# Fitting a minibinder to a phage gp6-like head-tail connector protein

This site poses a mixed chemical problem: a binder has to cover leucines on a helical surface while accommodating the polar and charged side chains between them. The target is a phage gp6-like head-tail connector protein from Peptostreptococcaceae, and the binder is a helical miniprotein of 68 residues.

Target sequence: MDLLSEVKDRLNVTWEYDDSKINSMIEEGKDFIISRVGRTDFEVEISARKILKEYCLYAWNGSIASFEDDFKSDILNLQLKHGLR

Starting binder: SDKEELRNLVSQLRFLLANPPDSEEGKEKAAKLATQIKERVKEVGLDPASGERIISAAQTVARDIMAQ

The two are predicted to dock like this:
Amino acid sequence: MDLLSEVKDRLNVTWEYDDSKINSMIEEGKDFIISRVGRTDFEVEISARKILKEYCLYAWNGSIASFEDDFKSDILNLQLKHGLR
Amino acid sequence: SDKEELRNLVSQLRFLLANPPDSEEGKEKAAKLATQIKERVKEVGLDPASGERIISAAQTVARDIMAQ
């Protein structure tokens, strides 16, 4: 399943009207994560893909200010994982 | 090898991050792992940026676990 479809499933969105908005949220989420943990392959790294979908849910619900604190441990985990590549 | 030992220490700290201890013994283990990681990073000879990122992340993890 492609990333847009997975994010839409996480948001419980069944319509196509918001696809452009959701794709923008996906790109913002990728930038947010990469800026904090470095190069990330969202097609292979299951944990990073999950964190990205949660970023999109927070953005969708207007809660993005809380995201970094709520996912601090997940971000630290990726930083440790990526530091040894 | 030294890099394999570093990976093992990092894996142990990642486990404690995912499964935070509530005991003082477990919290002390997290602090010791962060210290060991710092020492091993110096011995492995990673590039300075990579070494600093691992050390900083490990110290933050241990600090957060100790504060719980």

All structures here are computed, as is every verdict on whether binding rises, falls or holds; nothing is measured.

The starting design is the first current lead. Its helix 1 presents Leu6, Arg7, Val10, Arg14 and Leu17 to the target, and its helix 3 presents Ile54, Ala57, Thr60, Val61 and Asp64. Edited positions always belong to the binder.

## 1. Positions 54 and 57

With serine in place of Ile54 and methionine in place of Ala57, computed binding goes down sharply. In the current lead, these helix 3 residues cover target Gly83 and Leu84, and Leu80, respectively. The mutant cannot be placed reliably, so lost hydrophobic cover and crowding by methionine are only possible explanations.

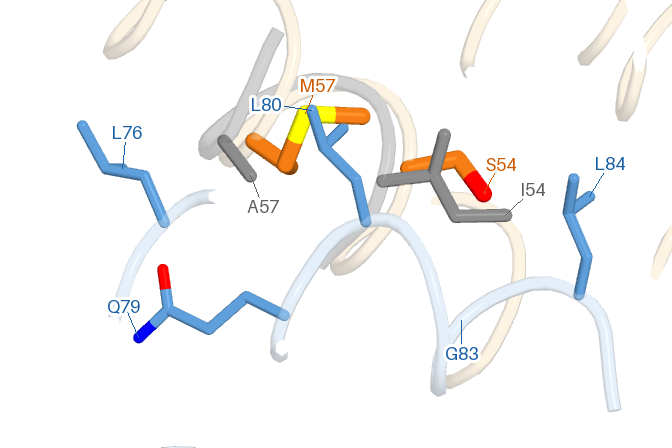
Ser54 and Met57 overlaid on the earlier pose near target Leu80, Gly83 and Leu84, with old side chains gray, new ones orange and target residues blue. Each close-up shows one of several predicted models, with close polar atoms joined by dashes; the text follows the consensus of the predictions, so the two can differ.

## 2. Positions 10 and 14

Glutamine in place of Val10 and lysine in place of Arg14 are expected to hurt badly. Val10 lies against target Leu80 and Leu84, while Arg14 hydrogen-bonds to target Asn77. No dependable pose emerges. Glutamine makes a greasy contact polar, and lysine keeps the charge without arginine's spread of hydrogen-bond donors; either could matter.

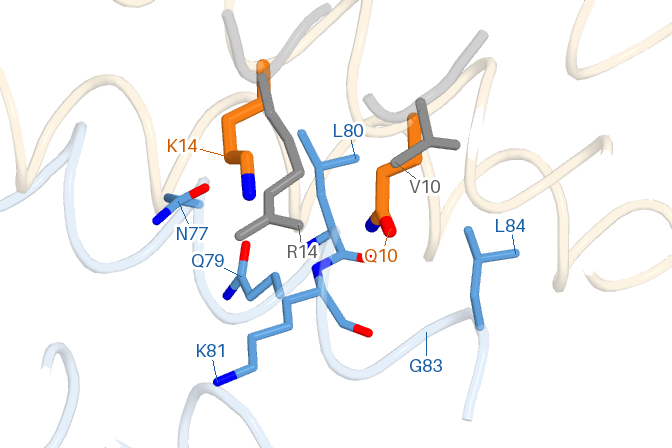
Gln10 and Lys14 overlaid on the earlier pose beside target Asn77, Leu80 and Leu84.

## 3. Positions 7 and 57

This mutant has glutamate in place of Arg7 and glycine in place of Ala57, and computed binding goes up. Position 7 still rests on target Leu84 despite the charge reversal. Where alanine pressed against target Leu80, glycine only grazes Leu76, Gln79 and Leu80.

Elsewhere, binder Ser50 now meets target Gly83, and binder Arg53 gains contact with target Val37 and a backbone hydrogen bond to Gln79. Removing a methyl group may let helix 3 settle closer, though neither edit is tested alone. Both carry forward into the current lead.

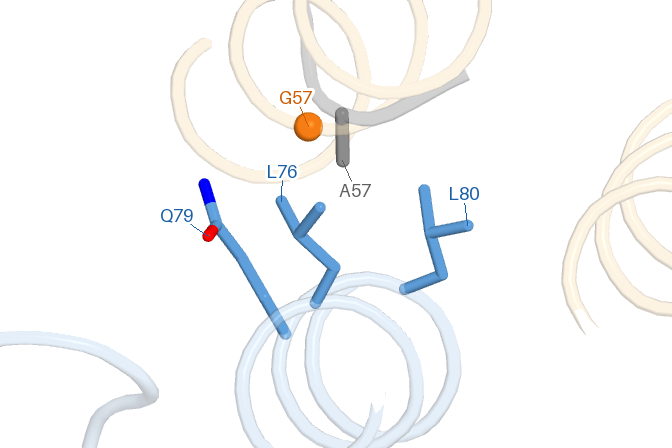
Glycine in place of Ala57, facing target Leu76, Gln79 and Leu80.

## 4. Positions 14 and 61

Histidine in place of Arg14, with glutamate in place of Val61, sends computed binding far down. Arg14 reaches target Asn77 and Val61 covers target Leu76, but the mutant's placement is uncertain. Histidine may not reproduce arginine's bonding, and burying a carboxylate against leucine would be costly.

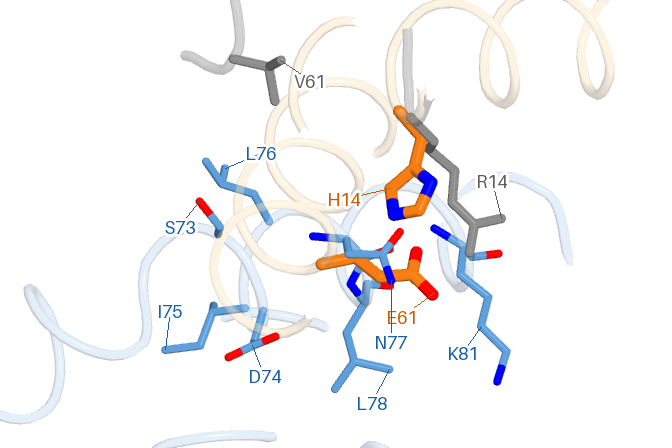
His14 and Glu61 superimposed on the earlier pose near target Leu76 and Asn77.

## 5. Positions 13 and 17

Isoleucine in place of Leu13 and asparagine in place of Leu17 are expected to hurt. Position 13 goes from no consistent contact to brushing target Leu80. Leu17 spans target Ser73, Leu76 and Asn77, whereas asparagine concentrates on Ser73 and hydrogen-bonds to it. Such bonds replace ones to water, so they may not repay the lost packing.

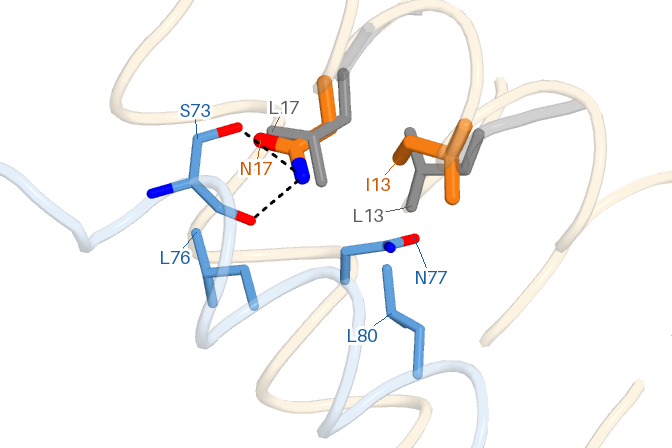
Ile13 and Asn17 with target Ser73, Leu76, Asn77 and Leu80.

## 6. Positions 7 and 14

With aspartate in place of Glu7 and leucine in place of Arg14, computed binding drops steeply. Aspartate shortens the side chain touching target Leu84, and leucine's side chain cannot hydrogen-bond to target Asn77. Without a trustworthy pose, the cause stays open.

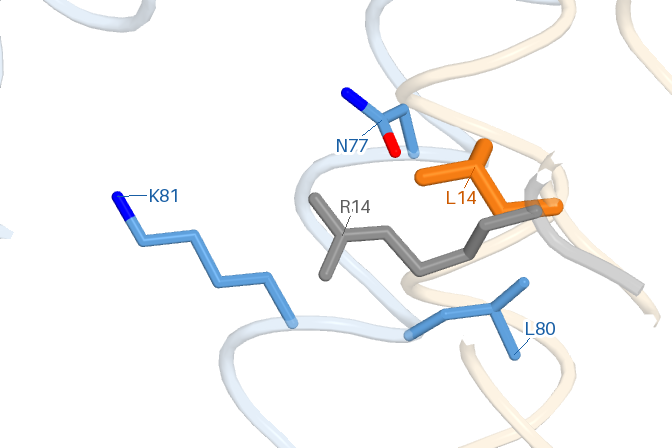
Leu14 overlaid on the earlier pose beside target Asn77, Leu80 and Lys81.

## 7. Positions 14 and 61

Methionine in place of Arg14 plus phenylalanine in place of Val61 is expected to hurt greatly. The model finds no convincing arrangement. Methionine offers length without arginine's donors for target Asn77, and a phenyl ring may be too large for valine's spot on target Leu76.

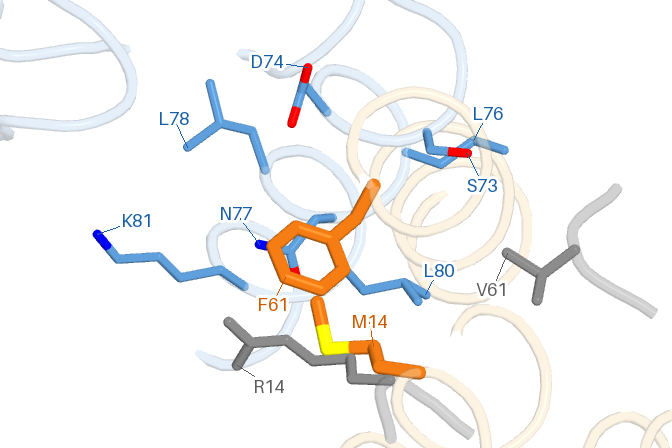
Met14 and Phe61 set onto the earlier pose near target Leu76, Asn77 and Leu80.

## 8. Positions 14 and 61

Glutamate in place of Arg14 and tyrosine in place of Val61 take computed binding a long way down. Glu14 still hydrogen-bonds to target Asn77 but gives up arginine's packing against Leu80 and Lys81. Tyr61 keeps target Leu76 and adds Lys72, bonding to its backbone.

The binder also shifts: its Leu6 and Val10 leave target Leu84, and its Leu17 leaves target Leu76. The new contacts apparently do not compensate, and a bond to Asn77 is not sufficient.

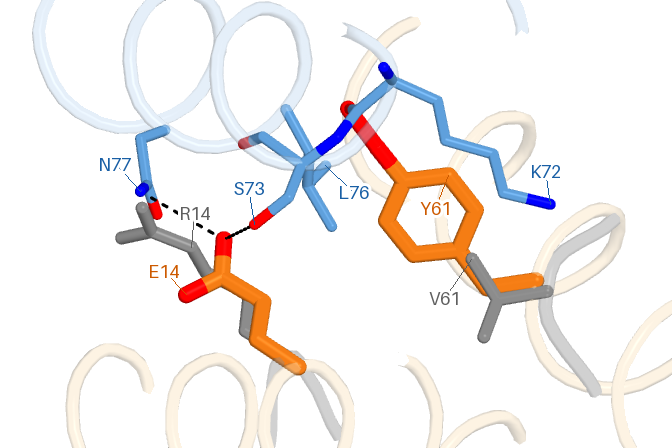
Glu14 and Tyr61 with target Lys72, Leu76 and Asn77, the old binder overlaid on the new pose.

## 9. Positions 10 and 53

Here the edits are glutamine in place of Val10 and lysine in place of Arg53, and computed binding falls heavily. In the current lead, Val10 touches target Leu84, while Arg53 lies across target Val37, Gly38 and Gln79. As in mutant 2, Gln10 coincides with an unresolved pose, which casts suspicion on it without isolating it.

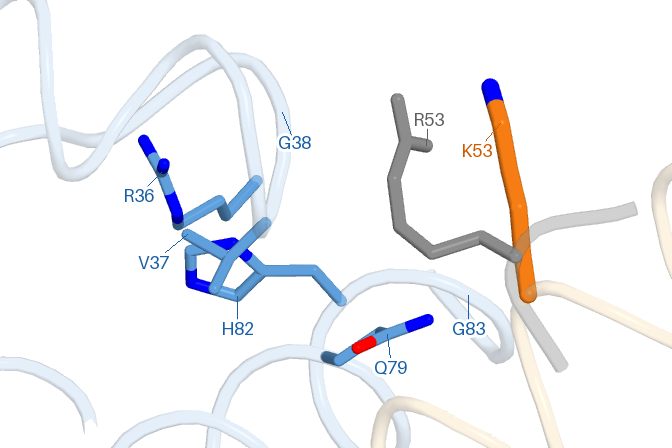
Lys53 overlaid on the earlier pose near target Val37, Gly38 and Gln79.

## 10. Positions 14 and 53

Tyrosine in place of Arg14 and glutamine in place of Arg53 are expected to hurt severely. Each contact helix loses an arginine, one facing target Asn77 and the other Val37 and Gln79. Disturbing both may be too much, but there are no reliable new contacts to inspect.

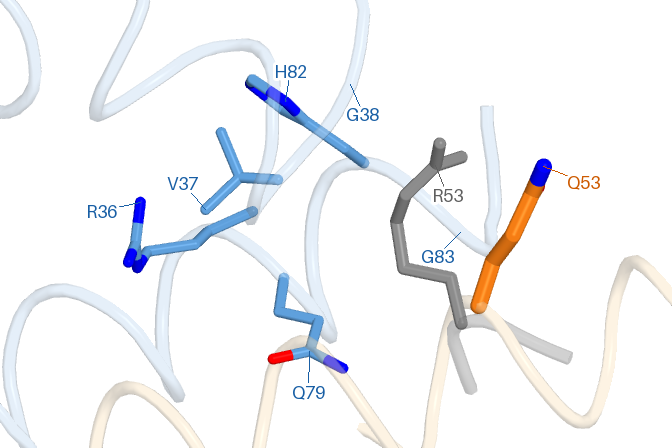
Gln53 superimposed on the earlier pose beside target Val37, Gly38 and Gln79.

## 11. Positions 18 and 50

With aspartate in place of Ala18 and glycine in place of Ser50, computed binding goes up sharply. Ala18 has no regular partner, and Asp18 merely skims target Ser73. Gly50 touches target Gly83 more lightly than serine does.

The larger change is a shift of the binder. Its Lys3 picks up target Leu84, and its Leu6 and Glu7 pick up target Leu80. In exchange, binder Leu6 and Val10 leave Leu84, and binder Arg14 leaves Leu80. Trimming position 50 might permit this new seating, but the local contacts do not explain the gain or divide the credit. Both edits join the current lead.

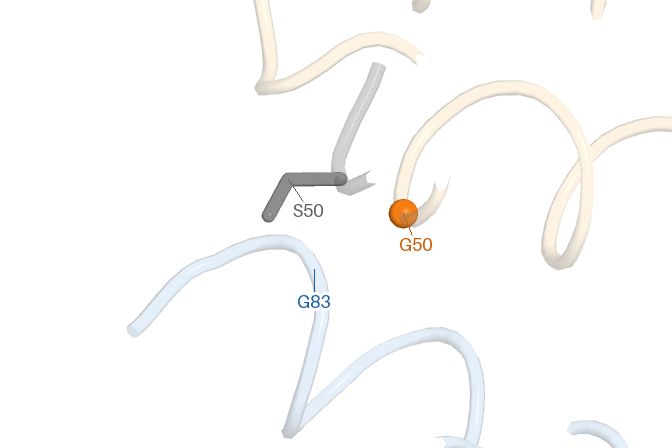
Glycine in place of Ser50, opposite target Gly83.

## 12. Positions 17 and 57

Asparagine in place of Leu17 and alanine in place of Gly57 drive computed binding far down. Leucine's packing on target Lys72 and Ser73 gives way to hydrogen bonds with Ser73 and Asn77. Ala57 leans on target Leu80 again, and helix 1 returns to its earlier contacts. The loss may reflect undoing the shift seen in mutant 11.

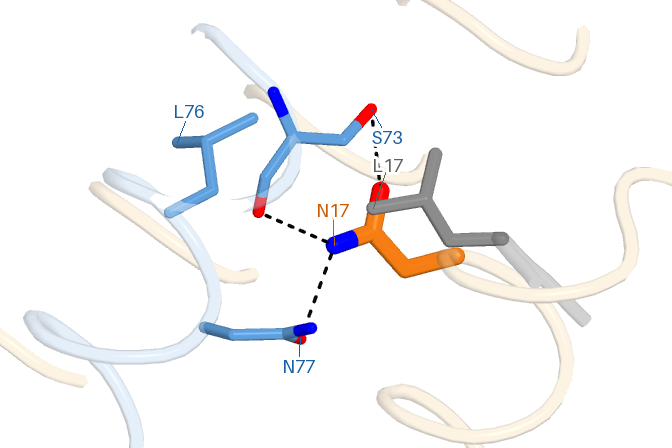
Asn17 with target Ser73, Leu76 and Asn77, the old binder overlaid on the new pose.

## 13. Positions 46 and 50

Tyrosine in place of Leu46 and tryptophan in place of Gly50 are expected to hurt a great deal. Loop position 46 retains target Gly83 and Leu84, and Trp50 packs against target His82 and Gly83. Further along, however, binder Val61 loses target Leu76. Bulk at one end of helix 3 may lever the other end away.

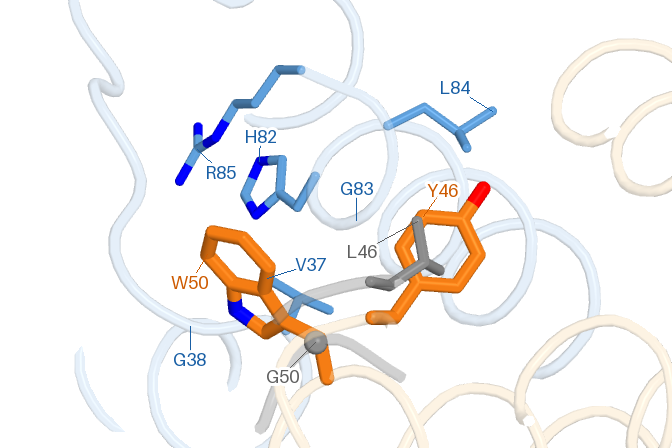
Tyr46 and Trp50 beside target His82, Gly83 and Leu84.

## 14. Positions 13 and 54

Given phenylalanine in place of Leu13 and arginine in place of Ile54, computed binding plunges. Leu13 hardly reaches target Leu76, whereas Ile54 sits against target Gln79 and Leu80. The mutant has no well-defined pose. A charge in isoleucine's packed position is a plausible cause, though the ring at 13 could also interfere.

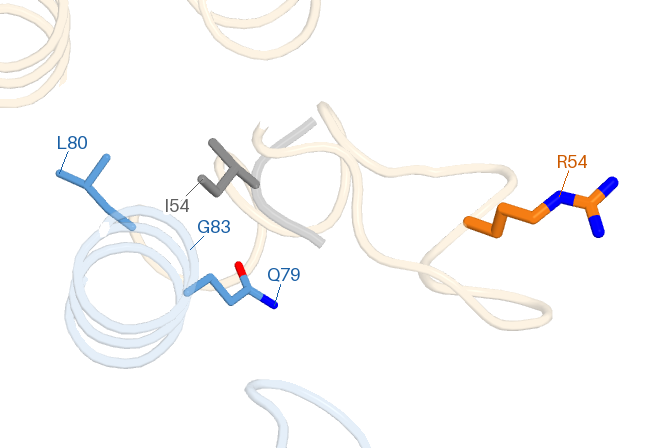
Arg54 overlaid on the earlier pose near target Gln79, Leu80 and Gly83.

## 15. Positions 13 and 64

Valine in place of Leu13 with lysine in place of Asp64 is expected to hurt considerably. Position 13 stays marginal, brushing target Leu80 instead of Leu76. Asp64's salt bridge to target Lys72 disappears, and Lys64 only grazes target Ser73, plausibly because the lysines repel. Helix 1 slips back to its earlier contacts even though Gly57 is intact.

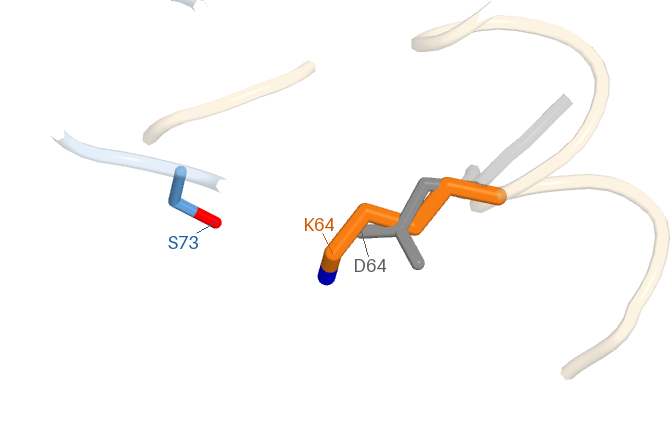
Lys64 near target Ser73, with the old binder superimposed on the new pose.

## 16. Positions 46 and 53

With threonine in place of Leu46 and phenylalanine in place of Arg53, computed binding goes down. Thr46 keeps target Gly83 but loses Leu84. Phe53 holds target Val37 and Gln79 and adds Arg36 and Gly38. The ring's wider footprint may not offset the loop's lost hydrophobic contact, or arginine itself may be missed.

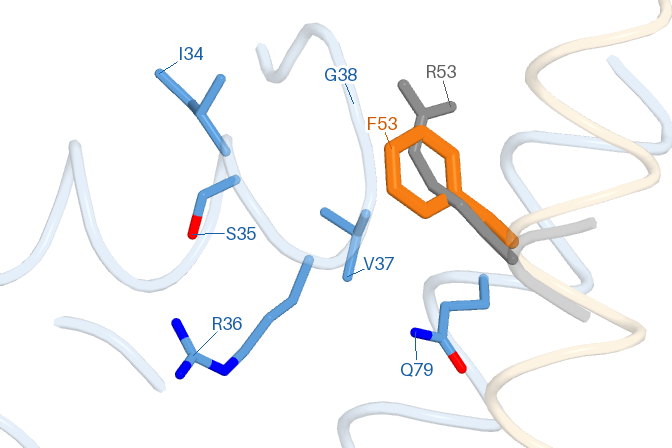
Phe53 among target Arg36, Val37, Gly38 and Gln79.

## 17. Positions 53 and 57

Isoleucine in place of Arg53 and tyrosine in place of Gly57 bring computed binding down steeply. Ile53 keeps target Gln79 but loses Val37. Tyr57 reaches much further than glycine, hydrogen-bonding to target Glu68 and contacting Lys72, Ile75, Leu76 and Gln79. Meanwhile, binder Val61 and Asp64 lose their packing on target Leu76 and Lys72, respectively, suggesting that the ring displaces its neighbours.

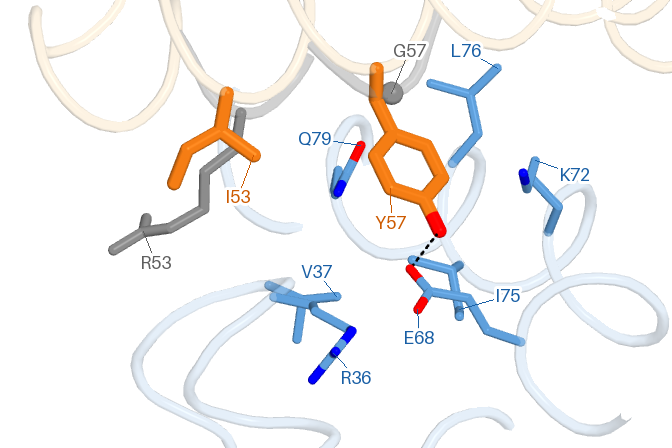
Ile53 and Tyr57 with target Val37, Glu68, Lys72, Leu76 and Gln79.

## 18. Positions 57 and 58

Leucine in place of Gly57 and arginine in place of Ala58 are expected to hurt badly. Both original residues just skim target Leu76. No credible complex is predicted, perhaps because these larger side chains lack room where the helices approach.

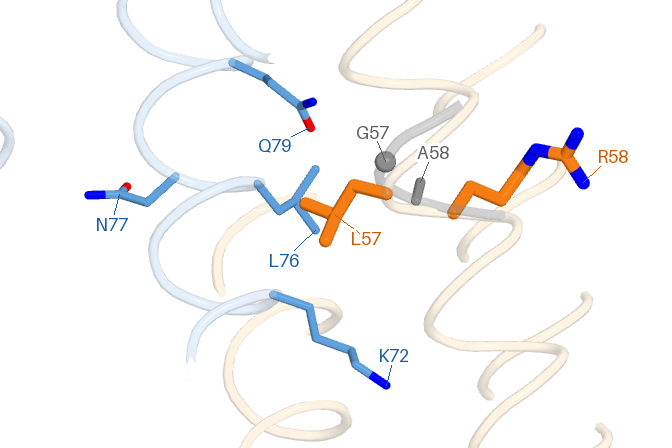
Leu57 and Arg58 set onto the earlier pose near target Lys72, Leu76 and Gln79.

## 19. Positions 57 and 61

With alanine in place of Gly57 and isoleucine in place of Val61, computed binding goes far down. Each edit adds just one carbon. Ala57 meets target Leu80, and position 61 trades target Lys72 for Leu80 while keeping Leu76. Helix 1 reverts as in mutant 12, which also carries Ala57, so even a methyl group here may disfavor the newer seating.

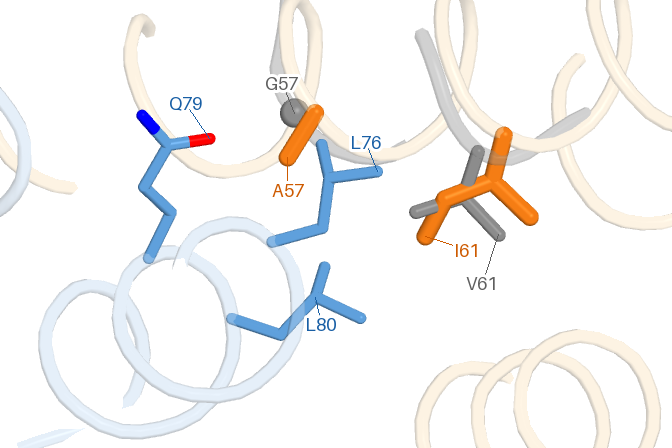
Ala57 and Ile61 with target Leu76, Gln79 and Leu80, the old binder overlaid on the new pose.

## What this target wants from a binder

The best design is mutant 11, with far stronger predicted binding than the start. It carries glutamate in place of Arg7, aspartate in place of Ala18, and glycine in place of both Ser50 and Ala57.

Final binder: SDKEELENLVSQLRFLLDNPPDSEEGKEKAAKLATQIKERVKEVGLDPAGGERIISGAQTVARDIMAQ

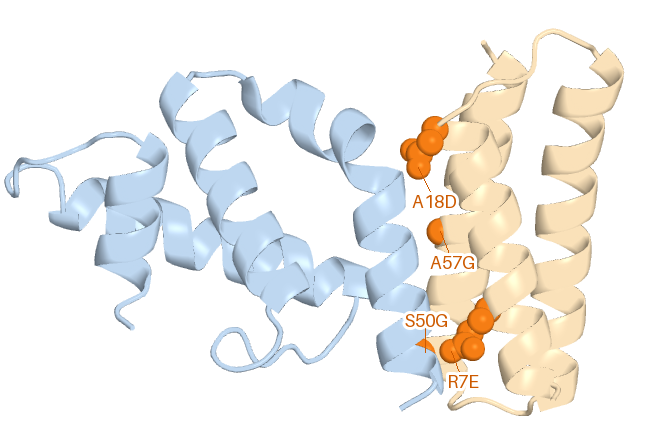
The final complex, with the target pale blue, the binder pale orange and side chains that differ from the start as orange spheres.

The predictions favor aliphatic cover for the target's Leu76, Leu80 and Leu84, supplied by binder Leu6, Val10, Leu46, Ile54 and Val61, with Lys3 and Glu7 packing alongside. Binder Leu17 extends that cover to target Lys72 and Ser73.

Around this strip, they favor well-placed charged side chains. Binder Arg14 hydrogen-bonds to target Ser73 and Asn77 and forms a salt bridge with Asp74. Binder Asp64 pairs with target Lys72, and binder Arg53 lies along target Val37 and Gln79. At binder positions 50 and 57, glycine is favored, probably because it leaves room for the helices to settle.

Since the edits come in pairs, rules for single positions remain inferences. The predictions argue against replacing the binder's Arg14, reversing its charge at 64, putting polar groups at 10, 17, 54 or 61, and adding bulk at 50, 57 or 61, even when that bulk makes new contacts.